Editing a minibinder against a VapC9 PIN-like domain

The target is the VapC9 PIN-like domain-containing protein from a Micrarchaeota archaeon.

Target sequence: MKILVDTNILLALVEARVDIVALAQDVFPEAGFCVMRQTIEEIKAKRPTALMLIEGYLAKNKFSTIPGQGKADDLILQWASREGAAVATLDFALKKRLKKAGVQVISVKNNKLIL

Starting minibinder sequence: MIEELFVRIIDLGLGKDGPETEAQRRRRERAFDEAVEFLDRYGEEYGENAPEERQIRFLERLLARLEAVQ

All structures here are computed, and every statement about binding is a prediction drawn from a modeled interface rather than a measurement.

Round 1 makes two edits in the binder's first helix, V7Y and I10P. V7 rests against target G56 and K60, and I10 against target L53 and Y57. Together the edits are predicted to be strongly deleterious. The variant cannot be placed reliably on the target, so its contacts are unknown. Proline lacks a backbone amide hydrogen and may disrupt the helix, while tyrosine may be too bulky for the space valine fills, but the two effects cannot be separated. The starting design remains the parent sequence, the best so far and the one on which the next edit is made.

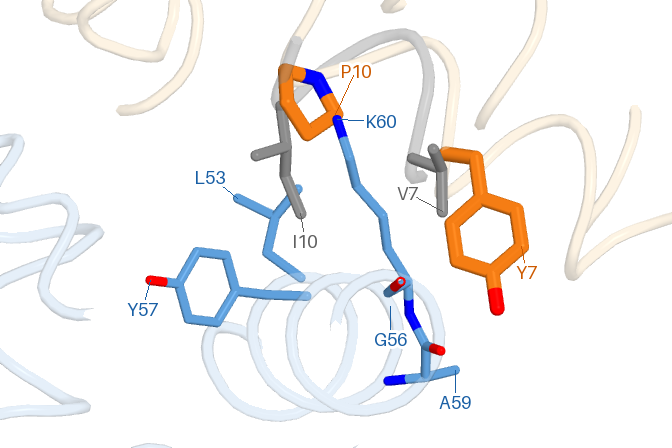
V7Y and I10P, laid onto the earlier design's pose near target L53, G56, Y57 and K60, with old side chains in gray, new ones in orange and target residues in blue. The close-ups each come from a single predicted structure, whose polar contacts are dashed; the text follows the consensus of the predictions, so the two can differ.

Round 2 tries G15R in the loop after the first helix, where the glycine has no consistent contact with the target. The edit is predicted to be neutral. The arginine only grazes target A22, while binder L14 and K16 both lose their contacts with target D19. The loop apparently shifts without finding anything better, and the glycine stays.

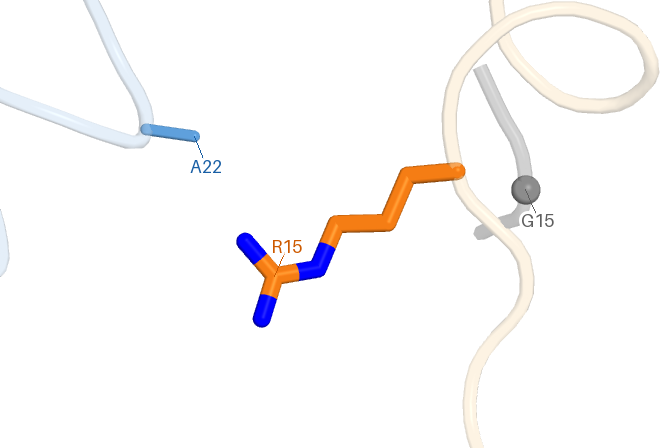
G15R beside target A22.

In round 3 the edit is I10V, which shortens the side chain lying on target L53 and Y57. It is expected to make little difference. Valine reaches the same residues, and new contacts form between binder L14 and target Y57 and between binder F32 and target L53. Neighboring side chains may be making up for the missing methyl group. The parent sequence keeps I10.

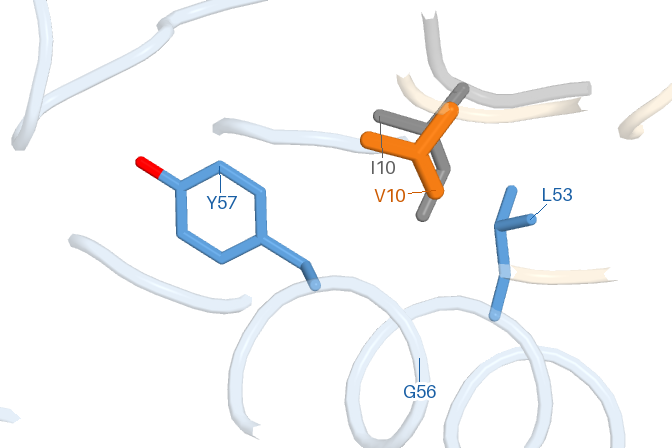
I10V with target L53, G56 and Y57.

Round 4 tests E3A near the start of the first helix, where the glutamate leans on target A59. The predicted effect is neutral. Alanine makes no lasting contact, which suggests that the one with A59 contributes little. The edit is not kept.

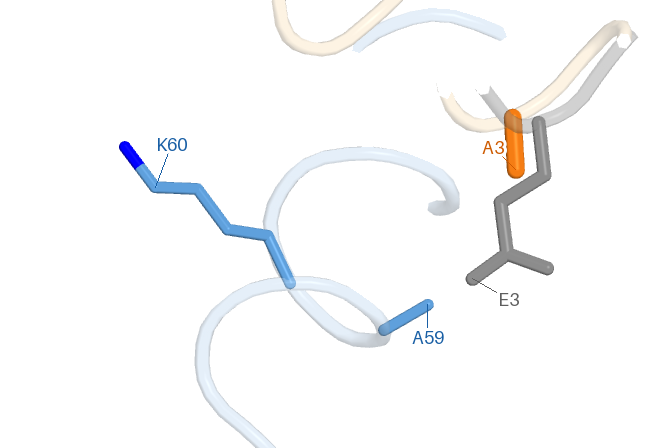
E3A near target A59 and K60.

Round 5 replaces the same glutamate, the neighbor of target A59, with the edit E3T. This is expected neither to help nor to hurt. Threonine just brushes A59, again suggesting a peripheral position, and the parent sequence is unchanged.

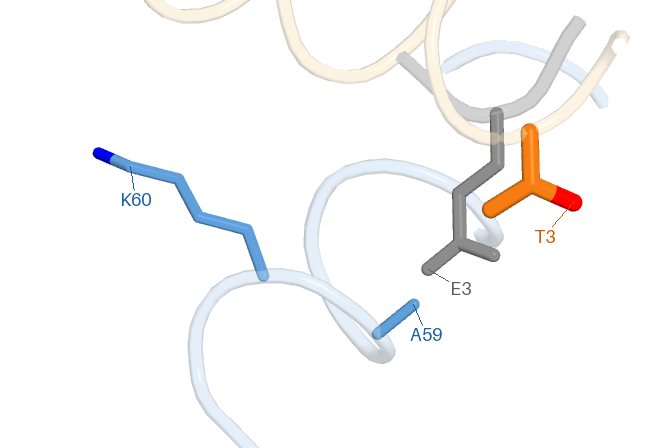
E3T near target A59 and K60.

Round 6 introduces F6I in the first helix, where the phenylalanine lies against target M52 and L53. The edit is predicted to be beneficial. Isoleucine keeps both partners, and binder E3 loses its packing against target A59. A compact aliphatic side chain may fit this hydrophobic stretch of target helix better than a rigid ring, although the contacts alone do not show why. F6I enters the parent sequence.

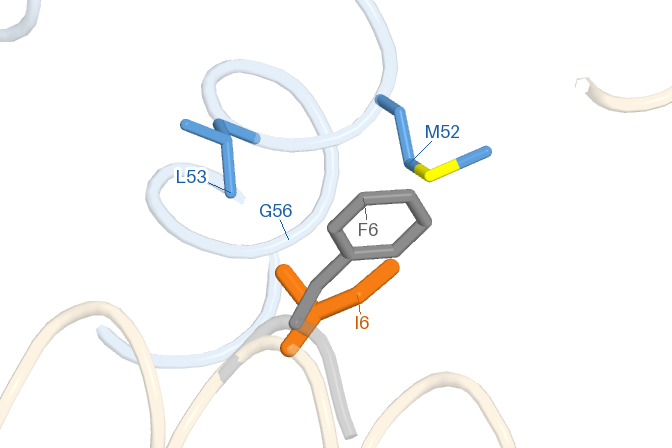
F6I with target M52, L53 and G56.

Round 7 moves to the second helix with D33L. The aspartate forms a salt bridge with R17, in a target loop. This edit is expected to hurt badly. Leucine finds no stable partner on the target, so the likely cost is an ion pair removed with nothing in its place. D33 is retained.

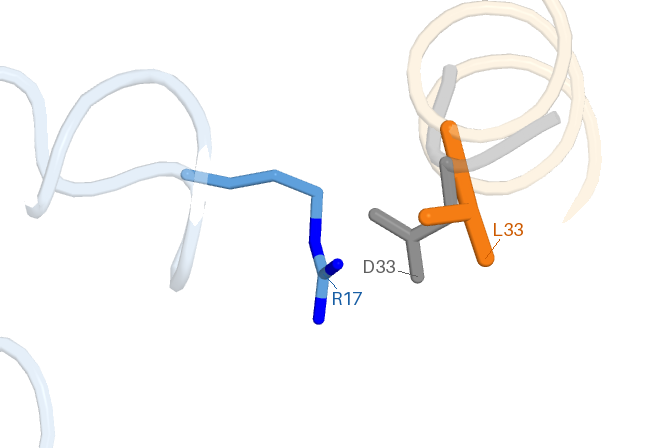
D33L near target R17.

Further along that helix, round 8 makes L39D at a leucine that contacts target L53. The prediction is strongly deleterious. The aspartate touches target T49 instead of L53. A carboxylate is costly to strip of water, and this largely nonpolar patch offers it no opposite charge, which probably adds to the loss of hydrophobic packing. L39 stays.

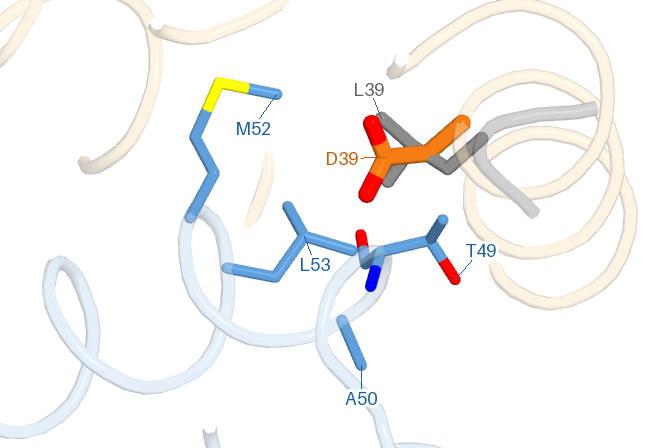
L39D with target T49, A50, M52 and L53.

Round 9 tries Q55R in the third helix, where the glutamine only skims target M52. It is expected to help. The arginine itself has no persistent target contact, but binder L39 now reaches M52, and binder E48 no longer sits close to the like-charged target E55. The benefit therefore seems indirect, perhaps relief of repulsion between the acids together with slightly different packing. Q55R is carried forward.

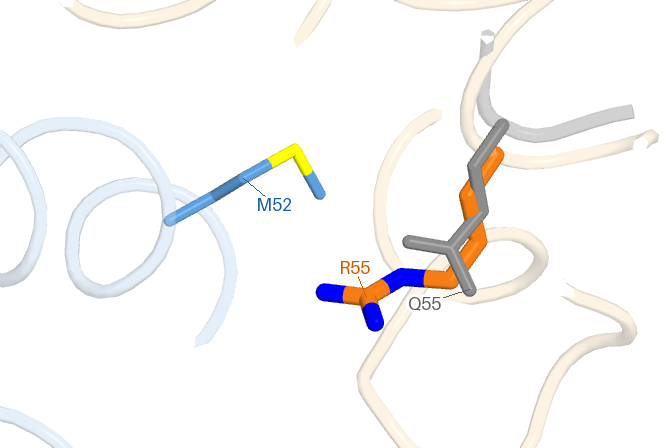
Q55R near target M52.

Round 10 applies G15R to the updated parent sequence, in which the loop glycine still has no regular partner. Here the edit is predicted to be deleterious. The arginine forms a salt bridge with target D19 but also comes near the positive charge of target K60. Binder L14 and K16 lose D19, as they did in round 2, and binder L39 loses target T49. The new ion pair thus only replaces an existing one, and the repulsion from K60, not seen in round 2, may explain the different outcome. G15 is kept.

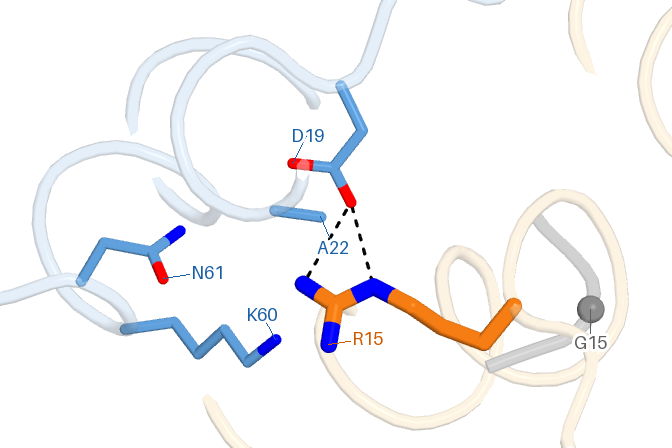
G15R among target D19, A22, K60 and N61.

The edit in round 11 is E29L, in the second helix. The glutamate both lies along target R17 and pairs with its charge. Replacing it is expected to hurt a great deal. Leucine still touches R17 but cannot form the salt bridge, and binder D33 gains packing against the arginine while binder L14 loses it. Nonpolar contact with R17 appears to be a poor substitute for charge pairing, and the edit is discarded.

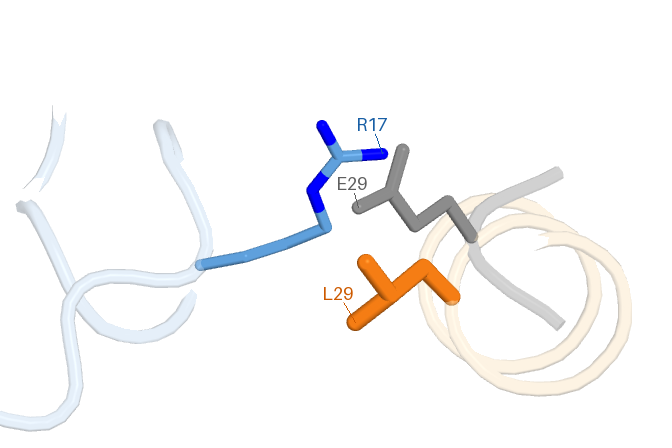
E29L beside target R17.

Round 12 makes L59W in the third helix, at a leucine that sits against target M52. The change is predicted to be beneficial. Tryptophan keeps that contact, binder I10 picks up packing on target L53, and binder L39 gives up M52. Methionine's flexible, polarizable side chain often pairs well with aromatic rings, and the broad indole may cover it more fully than leucine does. L59W joins the parent sequence.

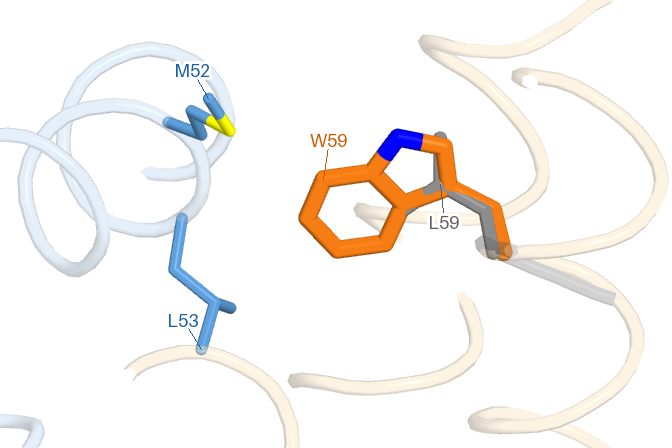
L59W with target M52 and L53.

Round 13 combines E29Y and G47D. E29 packs and pairs with target R17, while G47, in a binder loop, lightly touches target M52. The pair is predicted to be strongly deleterious. Tyrosine lies against R17 without a salt bridge, and the aspartate has no settled contact. Elsewhere the packing shifts: binder L14 trades target D19 for Y57, binder F32 gains target L13 and V14, binder I6 loses target L53, and binder L39 loses target T49. The missing charge at position 29 is a plausible cause given round 11, though G47D may contribute. Neither edit is kept.

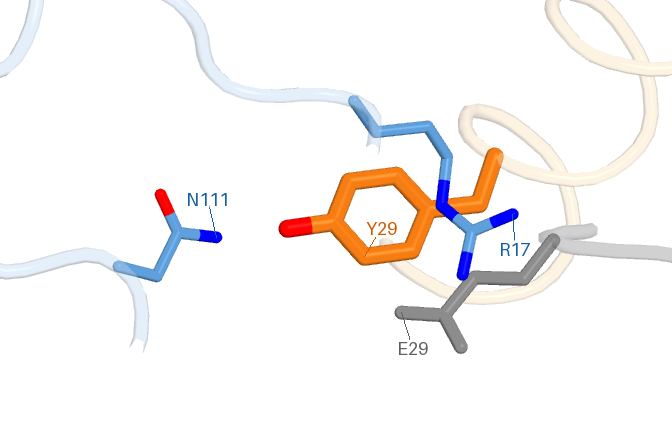
E29Y with target R17 and N111.

Round 14 pairs D40E with E44Y, both in the second helix. D40 forms a salt bridge with target R47 and a hydrogen bond with target T49, and E44 is in marginal contact with T49. The combination is expected to help. E40 keeps the salt bridge but not the hydrogen bond, and Y44 touches T49 only lightly. The longer acid might meet R47 more comfortably, but the contacts do not explain the gain, and neither edit can be credited alone. Both pass into the parent sequence.

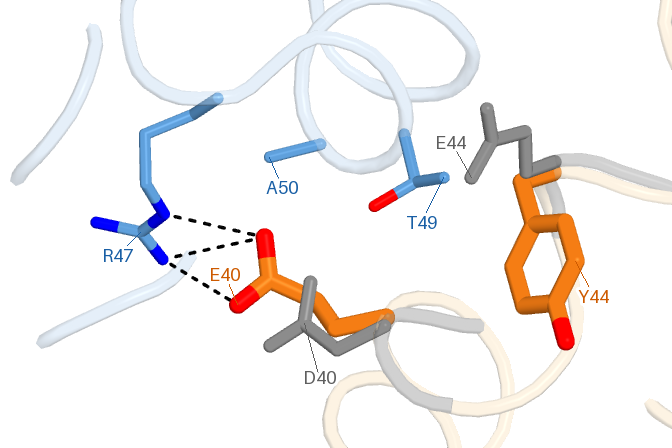
D40E and E44Y with target R47, T49 and A50.

Round 15 tests L14K at the end of the first helix, where the leucine nestles against target L13, R17 and D19. This is expected to hurt severely. Lysine contacts D19 and forms a salt bridge with it, but leaves L13 and R17. The existing salt bridges from binder K16 to target D19 and from binder D11 to target K60 disappear. Binder I6, I10 and F32 gain contacts with target G56, L13 and V14, respectively, evidently without making up the loss. The site seems to need hydrophobic bulk more than another positive charge, and L14 remains.

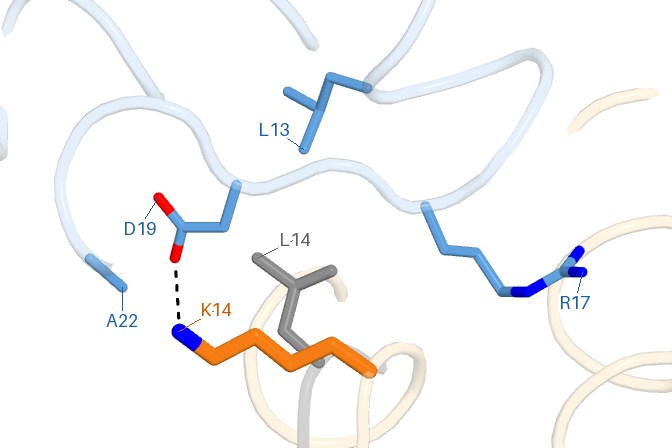
L14K among target L13, R17, D19 and A22.

In round 16, F32V replaces a second-helix ring that lies against target R17. The predicted effect is strongly deleterious. Valine still touches R17, so the identity of the partner does not account for the result. The smaller side chain probably covers less surface and cannot offer the cation–π attraction possible between an aromatic ring and arginine. The parent sequence keeps F32.

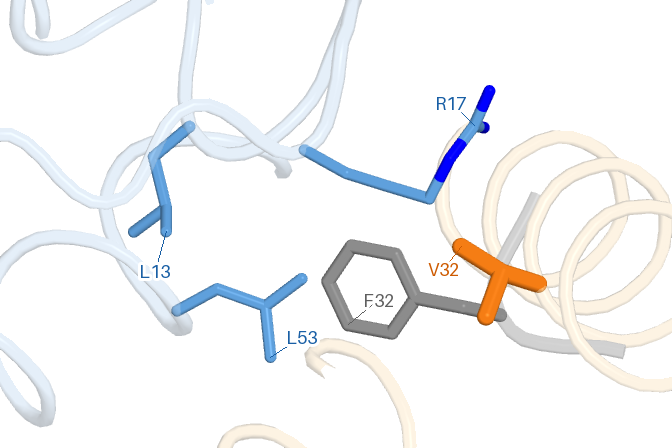
F32V with target L13, R17 and L53.

Round 17 makes E3D and V7I in the first helix. E3 now only grazes target A59, and V7 rests on target K60. The two edits together are predicted to be neutral. The aspartate has no dependable contact, and isoleucine meets K60 as valine did. Such conservative changes seem to leave the interface much as it was, and neither is adopted.

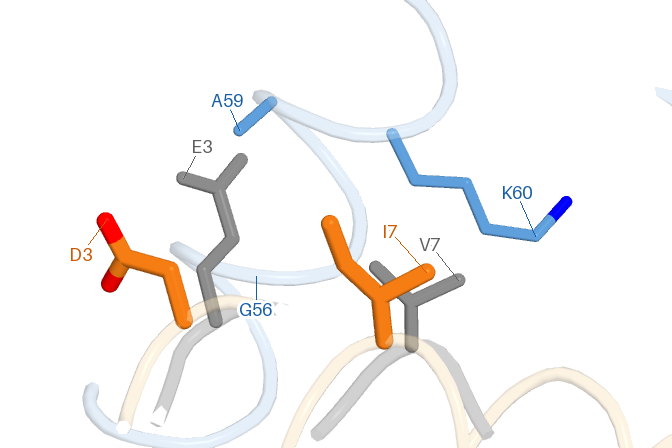
E3D and V7I near target G56, A59 and K60.

Round 18 tries E3M at the glutamate that brushes target A59. No appreciable change is expected. Methionine does settle against target G56 and A59, but added contact at this edge appears to be worth as little as the contact removed in earlier rounds. E3 stays.

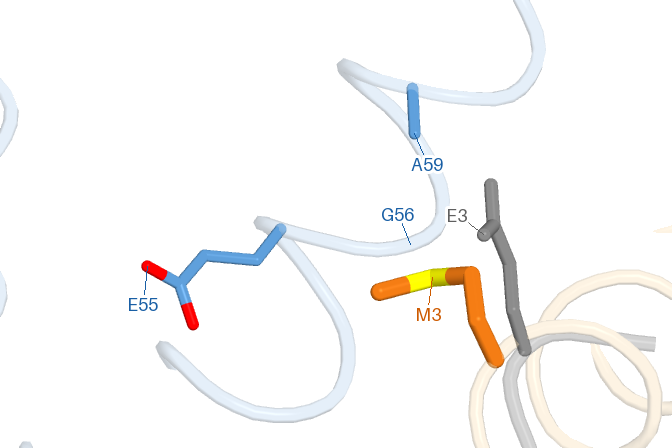
E3M with target E55, G56 and A59.

The best design overall is the one from round 14, carrying F6I, D40E, E44Y, Q55R and L59W. It is predicted to bind far better than the starting design, and its interface is modeled with confidence.

Final sequence: MIEELIVRIIDLGLGKDGPETEAQRRRRERAFDEAVEFLERYGYEYGENAPEERRIRFWERLLARLEAVQ

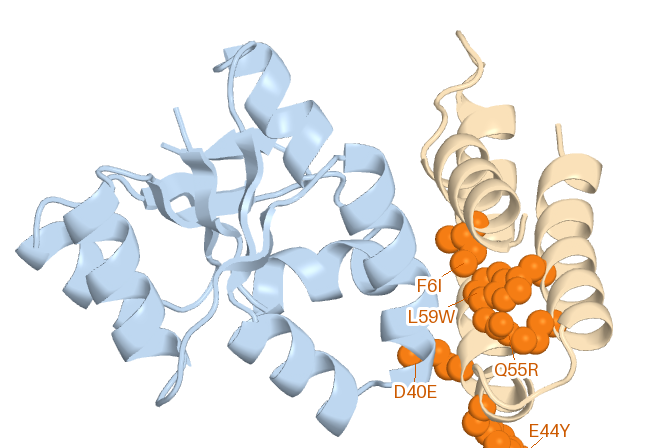
The final complex, with the target in pale blue, the binder in pale orange and the side chains that differ from the start as orange spheres.

Against this target, the predictions favor a binder that surrounds target R17 with both charge and bulk: acids at binder positions 29 and 33, an aromatic ring at 32, and leucine at 14, which also reaches target L13 and D19. Along the target helix bearing M52, L53 and Y57, they favor hydrophobic side chains, with isoleucine over phenylalanine at binder position 6, isoleucine or valine at 10, leucine at 39 and tryptophan over leucine at 59. Valine or isoleucine suits position 7, beside target K60. Arginine at 55 is favored, apparently indirectly, and E40 and Y44 are favored as a pair, with E40 bridging to target R47. The best model also pairs binder D11 with target K60 and binder K16 with target D19, and sets binder V36 against target V14, though none of these binder positions is tested. Position 3 tolerates every side chain tried.

The predictions disfavor removing either acid near target R17, shrinking binder F32, and placing a charge at binder position 14 or 39. Proline at 10 combined with tyrosine at 7 is also best avoided. Glycine is the safer choice at 15, since a positive side chain added at 14 or 15 displaces the salt bridge that binder K16 already makes with target D19.